# Reading the interface of a minibinder for a glycine N-acyltransferase-like protein

The starting design is a 94-residue minibinder that slots its single strand between two strands of its target, a glycine N-acyltransferase-like protein from Amniota. All structures and outcomes here are computed, and none is measured.

Target sequence: MLVLSCSSKLLALEKILKNHFPESLKVYGAVMNINRGNPFQKEVVLDSWPDFKAIITRRQREAEADYLDHYTNAYAVFYKDVRAYQQLLEEQDVINWDQVFQIQGLQTELYDASRAVACSKQLDVKLASFKAVHFPPISSLPDSSFLYVNPALHLGKDLLLI

Starting design: MKPIIYIYLFFFNEEEISEEEFESIALGSVMSDNLHEFVEKYIRKNGKKISAEELWELYLEEYEEDIKKIFPDEELLKKALEEFKKEIIEIYNQ

Computed backbone of the complex, before any changes:
Amino acid sequence: MLVLSCSSKLLALEKILKNHFPESLKVYGAVMNINRGNPFQKEVVLDSWPDFKAIITRRQREAEADYLDHYTNAYAVFYKDVRAYQQLLEEQDVINWDQVFQIQGLQTELYDASRAVACSKQLDVKLASFKAVHFPPISSLPDSSFLYVNPALHLGKDLLLI
Amino acid sequence: MKPIIYIYLFFFNEEEISEEEFESIALGSVMSDNLHEFVEKYIRKNGKKISAEELWELYLEEYEEDIKKIFPDEELLKKALEEFKKEIIEIYNQ
């Protein structure tokens, strides 16, 4: 694994991830915040640079020790190759498997791929699925503004996979 | 007792979403994660001993300066903080 800490590479990554919406959404959001003062103490882990096939954002270890629930211990993922993602999950010290945590993503293989690794470690997995909500345009915002996501996307409603 | 792993799968059923809309959704999603984390951490450690308004002031003490880096435009910052306050109140009163 590589921990991507160079600011010029992280800025380049932010731009690359825009080309992969919607699948890169959660990882893009984390990288965007890392590049703007890193208020949530996150870091980027990937298999290679610049030709990455899997990327995971995680809480820095010292910040992770301050929290006890799966909101605190969240991993966002994006991959171009699901097997590269599984290999990255299995690498030592990428994931802290000794805690309650969540894996976030938008790709259809995410549940089965993550569950396969978790099952090899004899861990239980719970799925929650969330529909994205369309937001009407906010015409009163400045031209350089961005649209605000309604927090209802994230209210933690547990929906079984369809 | 074994830890439970949650897989949060997000998906869109809308046909056209612009790049600017995706950027906004991504930012809001990360902020919502942080708001949930903050409230759940507070409740776990302390219980619901204070008002939602007092909890909001604790959130500002910890994060307001950092949030200014994310929202450098003062008008957007004001709007963002108003929405974050609403969300914290909703989460806390669940």
């Amino acid at each position: 694994m590589l921990v991507l800490s160079c600011s010029s590479k992280l800025l380049a990554l932010e731009k690359i991830l825009k080309n992969h919406f919607p699948e890169s959404l959660k990882v893009y959001g984390a990288v965007m915040n890392i590049n703007r003062g890193n208020p949530f103490q996150k870091e980027v882990v990937l298999d290679s640079w610049p030709d990455f096939k899997a990327i995971i954002t995680r809480r820095q270890r010292e910040a992770e020790a301050d929290y006890l629930d799966h909101y605190t211990n969240a991993y966002a993922v994006f991959y171009k190759d699901v097997r590269a993602y599984q290999q990255l999950l299995e690498e030592q010290d990428v994931i802290n498997w000794d805690q309650v945590f969540q894996i976030q993503g938008l790709q259809t293989e995410l549940y089965d791929a993550s569950r396969a690794v978790a099952c090899s470690k004899q861990l239980d997995v719970k799925l929650a699925s969330f529909k994205a909500v369309h937001f009407p345009p906010i015409s009163s915002l400045p031209d350089s503004s961005f649209l605000y996501v309604n927090p209802a996307l994230h209210l933690g409603k547990d929906l079984l996979l369809i | 007792m074994k830890p439970i792993i949650y897989i949060y799968l997000f998906f869109f059923n809308e046909e056209e979403i612009s790049e600017e809309e995706f950027e906004s959704i991504a930012l809001g999603s990360v902020m919502s994660d942080n708001l949930h984390e903050f409230v759940e951490k507070y409740i776990r450690k302390n219980g619901k001993k204070i008002s939602a308004e007092e909890l909001w002031e604790l959130y500002l003490e910890e994060y307001e300066e950092d949030i200014k880096k994310i929202f450098p435009d003062e008008e957007l910052l004001k709007k963002a903080l108003e929405e974050f306050k609403k969300e914290i109140i909703e989460i806390y009163n669940q």

The binder's strand, Ile5 to Phe11, forms backbone hydrogen bonds along both edges. Helix 1 lies across a target helix and makes salt bridges from Glu23, Asp33, Glu37 and Arg44 to the target's Lys18, Lys26, Arg59 and Asp69, respectively. Helices 2 and 3 add lighter contacts.

## 1. Helices 1 and 2

Do E37L and I70Y compromise binding relative to the starting design? Yes, predicted binding falls sharply. Leu37 loses the salt bridge to target Arg59 and the packing against Tyr71. Tyr70 gains a hydrogen bond to target Asn33 but leaves Pro39. Either mutation could be responsible.

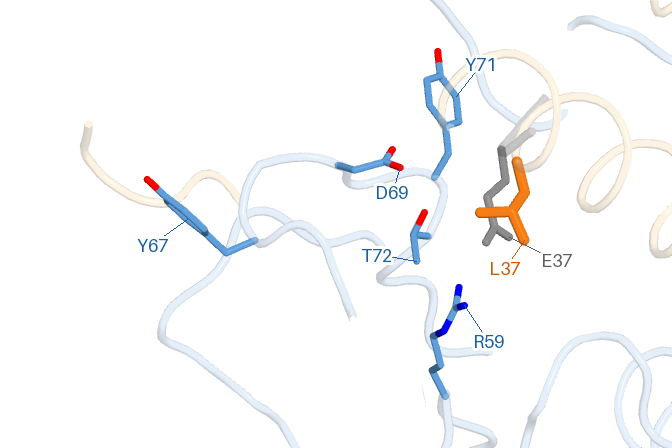
E37L near target Arg59 and Tyr71, with the old side chain gray, the new one orange and target residues blue. Dashes in these pictures mark polar contacts in a single prediction; the discussion ignores those that don't recur across predictions.

## 2. Early helix 1

If we introduce E20F and L27F, should the binder improve? No, expect a decline. Position 20 has no lasting contact either way. Phe27 keeps target Met32 but loses Phe146, so a rigid ring may fit less well than leucine.

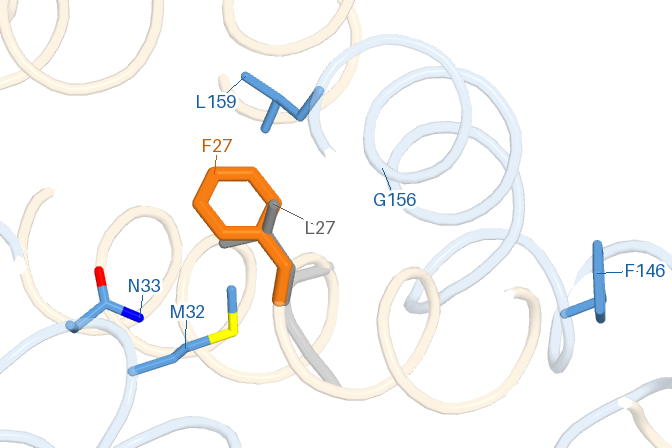
L27F beside target Met32 and Phe146.

## 3. A loop and helix 2

Is predicted binding lower or higher after E14G and Y63F? Lower. Position 14 stays clear of the target, and Phe63 meets target Phe40 as tyrosine does. The binder shifts, but these contacts leave the decline unexplained.

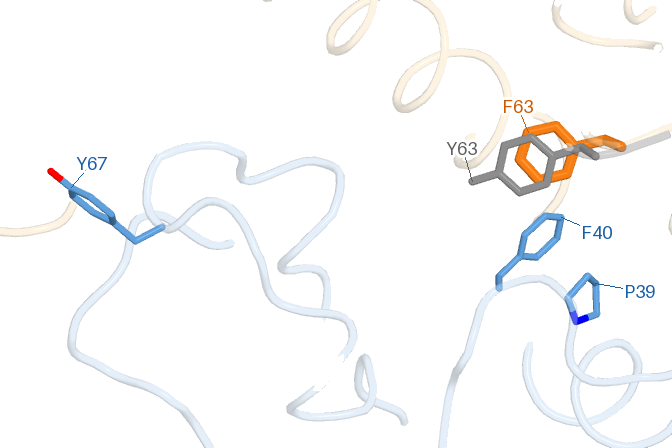
Y63F beside target Pro39 and Phe40.

## 4. The middle of helix 1

What is the outcome of S24D and D33A? A large predicted reduction in binding. Asp24 only grazes target Phe146. Alanine cannot replace Asp33's salt bridge to target Lys26 or its hydrogen bond to Gln104, a plausible source of the loss.

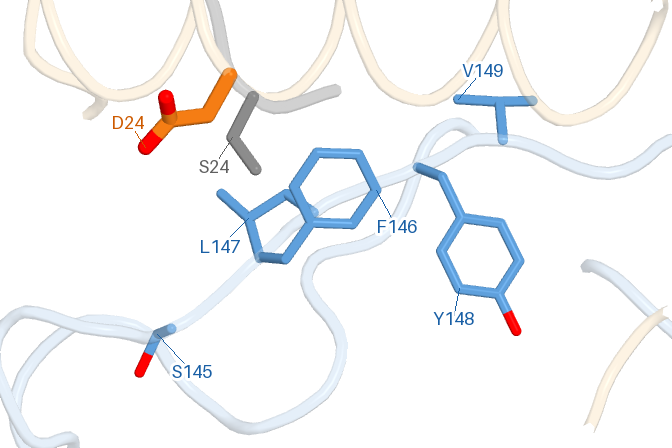
S24D near target Phe146 and Leu147.

## 5. A loop and helix 1

Do I17F, V30P and D33N compromise binding? Yes, the prediction worsens. Phe17 gains packing around target His134, and Pro30 reaches target Asn33. However, neutral Asn33 on the binder gives up the bridge to target Lys26, and proline may strain the helix.

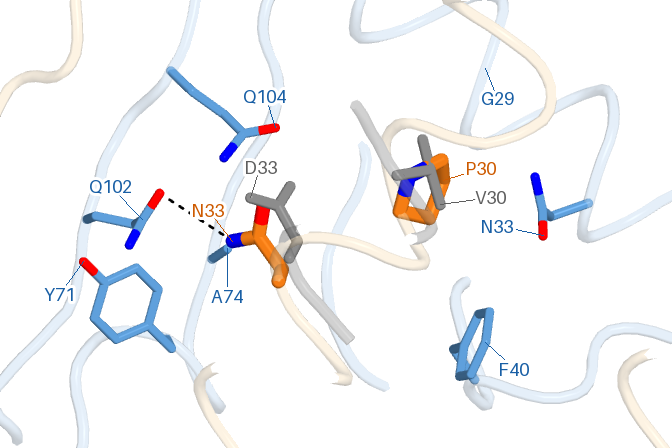
V30P and D33N with target Gly29, Phe40 and Gln104.

## 6. The strand and helix 1

Should we expect L9F and A26N to help? No, expect a steep decline. The binder can no longer be placed reliably, so its new contacts are unknown. Beforehand, Leu9 sits against target Leu106 and Leu110, and Ala26 against target Leu25 and Tyr28. Larger side chains may crowd either site.

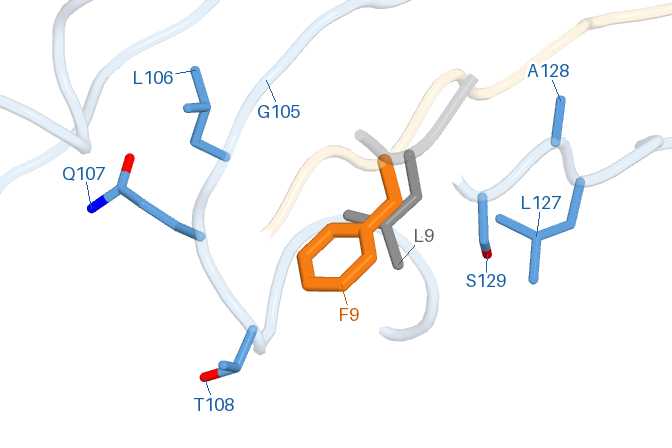
L9F near target Leu106 and Leu127.

## 7. A loop and two helices

Does predicted binding rise or fall with F12R, E37V and Y63L? It falls a long way. Of Phe12's nonpolar target partners, Pro22, Leu25, Leu106 and Ala132, charged arginine keeps only Pro22. Val37 loses target Arg59, Leu63 loses target Phe40, and the binder shifts.

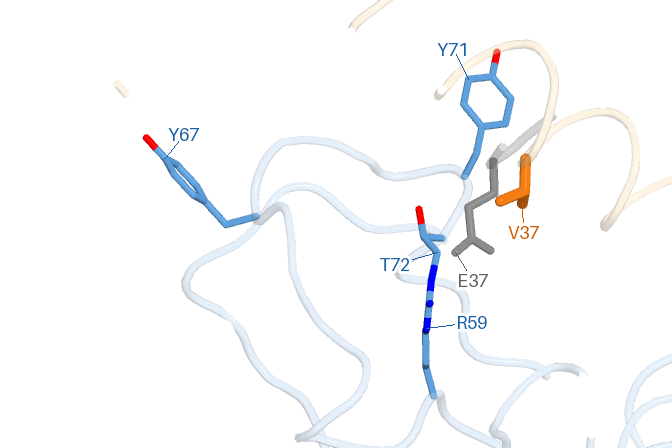
E37V near target Arg59, Tyr71 and Thr72.

## 8. The strand and helix 1

What follows from F10L, D33W and K41A? Much weaker predicted binding. Leu10 retains strand pairing but no longer reaches target Lys26 or Gln104. Trp33 trades its salt bridge for contacts with target Tyr71 and Gln102, while Ala41 drops a faint contact with target Asp69.

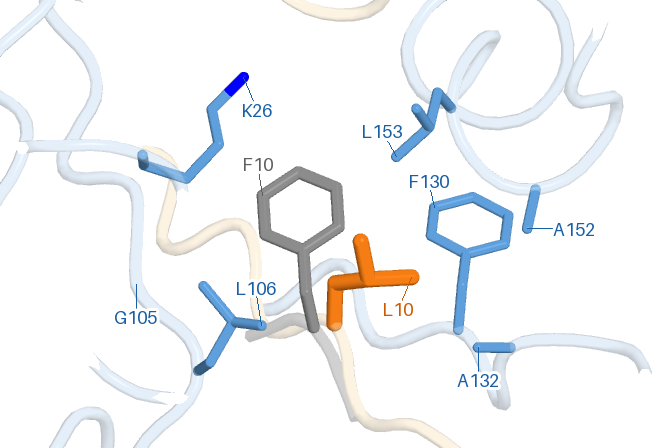
F10L among target Lys26, Leu106 and Phe130.

## 9. A loop and helix 1

Do E14F, I25R and S32A weaken binding? Yes, in the prediction. Phe14 gains target Pro22, Ala32 loses a marginal contact, and the binder shifts. Arg25 keeps target Phe135 but loses target Leu25, suggesting that charge suits this nonpolar patch poorly.

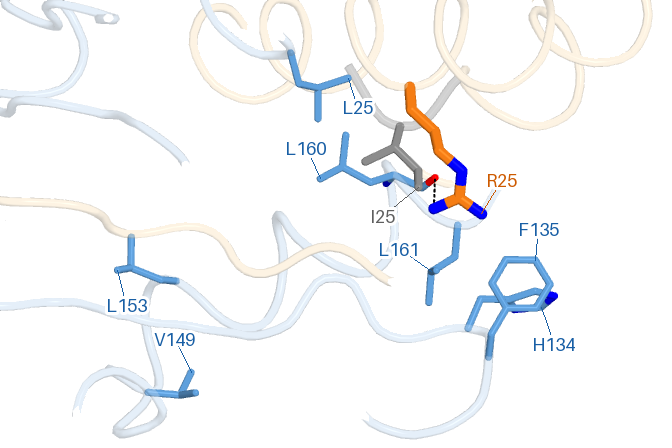
I25R near target Leu25 and Phe135.

## 10. Three glutamates

If we introduce E14I, E23Q and E37G, should the binder improve? No, expect no meaningful change. Ile14 meets target Pro22, and Gln23 exchanges the bridge to target Lys18 for a hydrogen bond to Tyr28. Gly37 loses target Arg59, so both bridges appear dispensable here, unless the new contacts compensate.

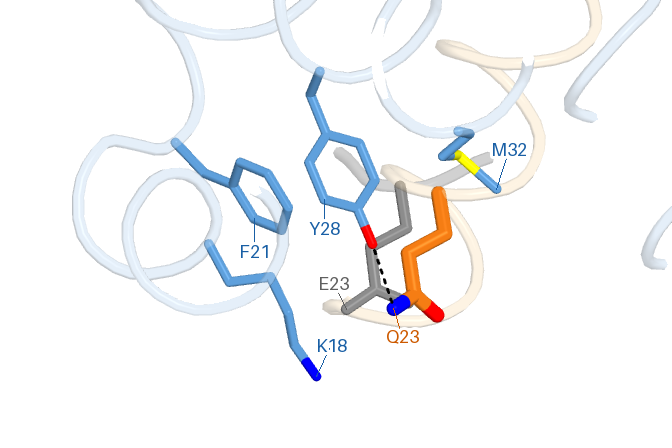
E23Q near target Lys18 and Tyr28.

## 11. The strand and two helices

Is predicted binding lower or higher after L9I, E19L and K79R? Essentially the same. Ile9 preserves strand pairing and nonpolar packing, now against target Leu110, Tyr111 and Leu127. Leu19 keeps the same partners, and Arg79 forms a salt bridge to target Asp143, with no net benefit.

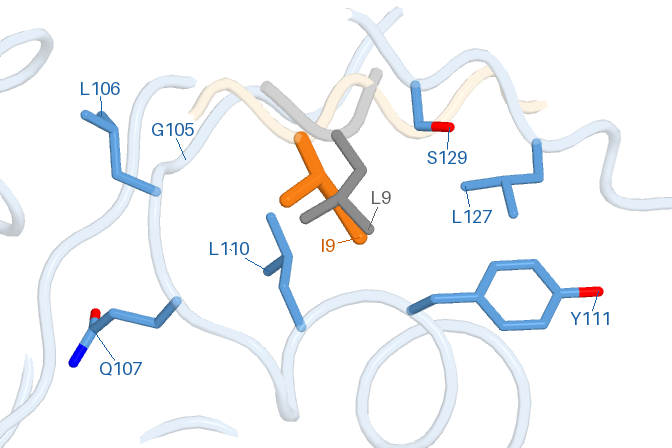
L9I among target Leu110, Tyr111 and Leu127.

## 12. A loop and helix 1

What is the outcome of E14T, E19Y and E37L? A large predicted reduction. Thr14 reaches target Pro22 and Tyr19 hydrogen-bonds to the backbone of target Lys18, but Leu37 again loses target Arg59 and Tyr71. Since glycine is tolerated in trial 10, a hydrophobic group in this polar spot may cost more than the missing bridge.

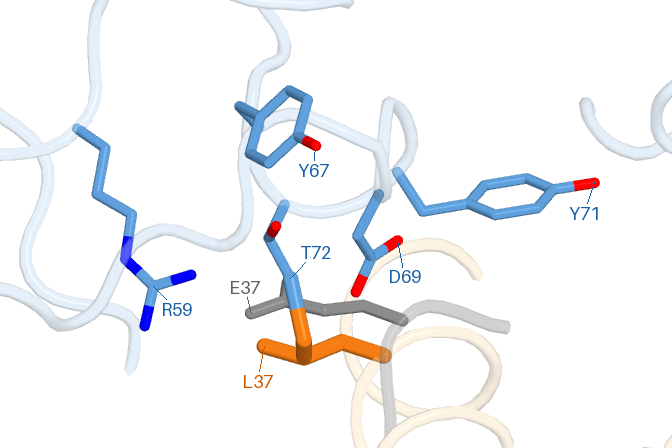
E37L with target Arg59, Tyr71 and Thr72.

## 13. The N-terminus and helix 3

Do K2R and E83K compromise binding? No, the prediction matches the best design so far, still the starting design. Arg2 keeps the hydrogen bond to target Gln122 and adds a bridge to Asp124, while Lys83 meets target Phe146. Such peripheral contacts may be worth little.

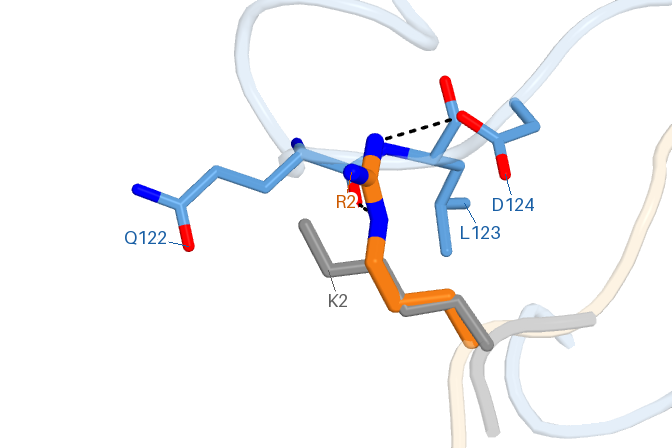
K2R beside target Gln122 and Asp124.

## 14. The strand and helix 1

Should we expect Y6L, G28L and S32Q to help? Yes, an improvement is expected, and all three carry forward. Leu6 makes much less contact than tyrosine, only brushing target Ile103 and Lys126. Gln32 reaches target Asn150. Leu28 has no lasting target contact, though leucine favors a helix more than glycine does. The contacts alone do not explain the gain.

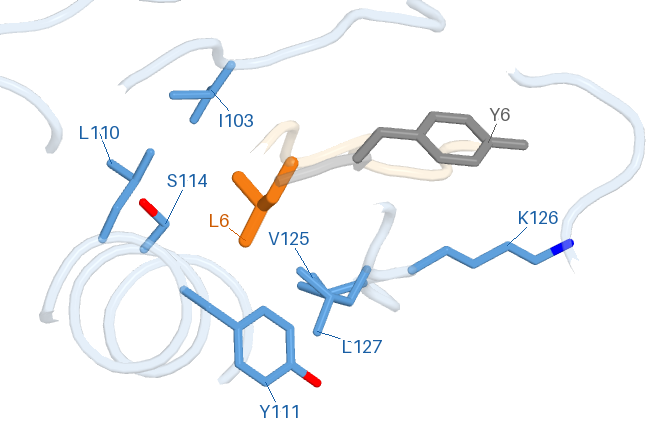
Y6L near target Ile103 and Lys126, with the old binder laid onto the new pose.

## 15. The strand and helix 1

Does predicted binding rise or fall with Y8K and A26G? Neither, so the trial 14 design stays. Where Tyr8 sits loosely, Lys8 regains strand pairing and hydrogen-bonds to target Tyr71. Gly26 loses most of alanine's packing with target Leu25 and Tyr28, and the effects may cancel.

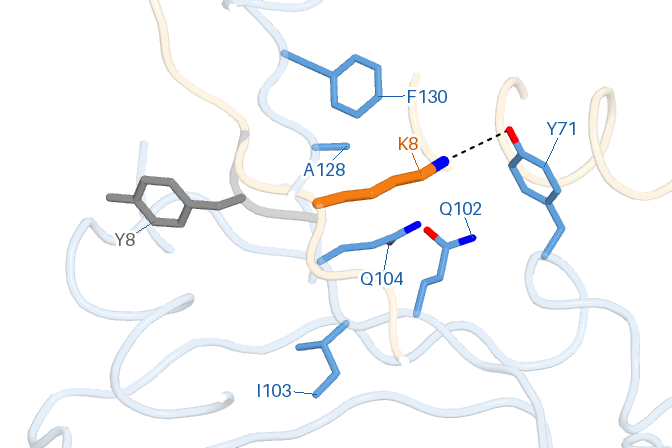
Y8K near target Tyr71 and Gln102, with the old binder superimposed on the new pose.

## 16. The strand and helix 1

What follows from Y8K, V30P and M31V? A reduction in predicted binding. Lys8 hydrogen-bonds to target Gln102, Pro30 adds target Asn33, and Val31 settles against target Phe40. Proline lacks the backbone NH that a helix needs, a possible reason both trials containing it decline.

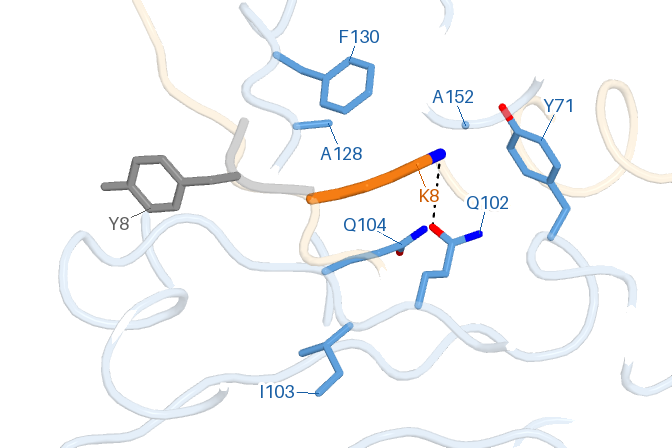
Y8K near target Gln102 and Phe130, with the old binder laid onto the new pose.

## 17. The N-terminus and helix 1

Do I4K and L27A compromise binding relative to the best design so far? No, they are a predicted improvement, and both carry forward. Replacing a loosely held isoleucine, Lys4 makes a backbone hydrogen bond with target Phe101. Ala27 withdraws from target Met32, which binder Ile70 now reaches as the pose shifts. The smaller side chain may allow this repacking, but neither mutation is tested alone.

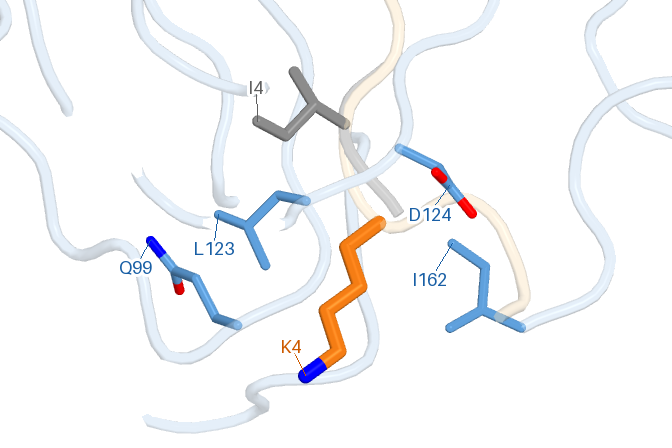
I4K near target Gln99 and Asp124, with the old binder superimposed on the new pose.

## 18. Helices 1 and 3

If we introduce A26S, E40I and K79M, should the binder improve? No, expect a steep decline. Ser26 hydrogen-bonds to the target backbone at Leu25 and Gly29, and Ile40 keeps target Tyr71, but Met79 loses target Phe135 and Phe146. That loss, or the cost of burying a hydroxyl, may contribute.

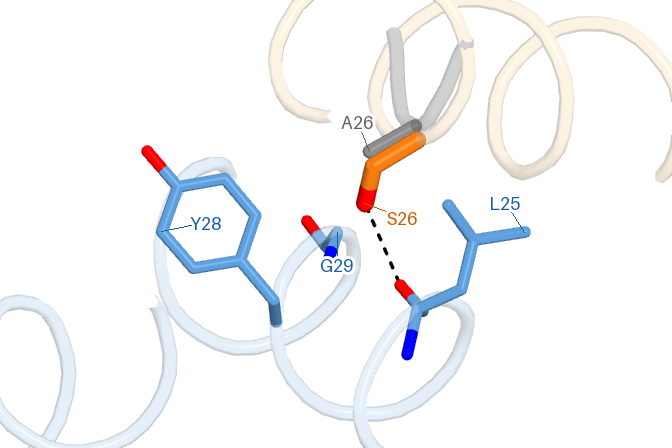
A26S against target Leu25, Tyr28 and Gly29.

## What this target wants

The best design comes from trial 17 and carries I4K, Y6L, L27A, G28L and S32Q. It is predicted to bind better than the start, with a confidently modelled interface.

Final design: MKPKILIYLFFFNEEEISEEEFESIAALSVMQDNLHEFVEKYIRKNGKKISAEELWELYLEEYEEDIKKIFPDEELLKKALEEFKKEIIEIYNQ

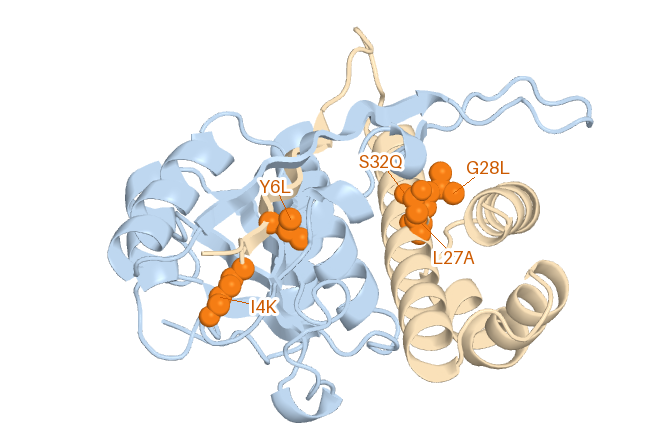
The final complex, with the target pale blue, the binder pale orange and side chains changed from the start as orange spheres.

The predictions favor a binder strand paired on both edges, with aliphatic side chains at 5, 7 and 9 and aromatic rings at 10 to 12. Leucine serves at 6, which is paired again in the final design.

Along helix 1, they favor small residues at 26 and 27 and aspartate at 33, facing target Lys26. Gln32 hydrogen-bonds to the backbone of target Val149, while Glu37, Lys41 and Arg44 complement the target's Arg59, Asp66 and Asp69.

Because mutations always come in groups, the cautions are inferences. The predictions disfavor replacing Asp33, placing proline at 30, leucine or valine at 37, polar side chains at 26, or arginine in the nonpolar sites at 12 and 25.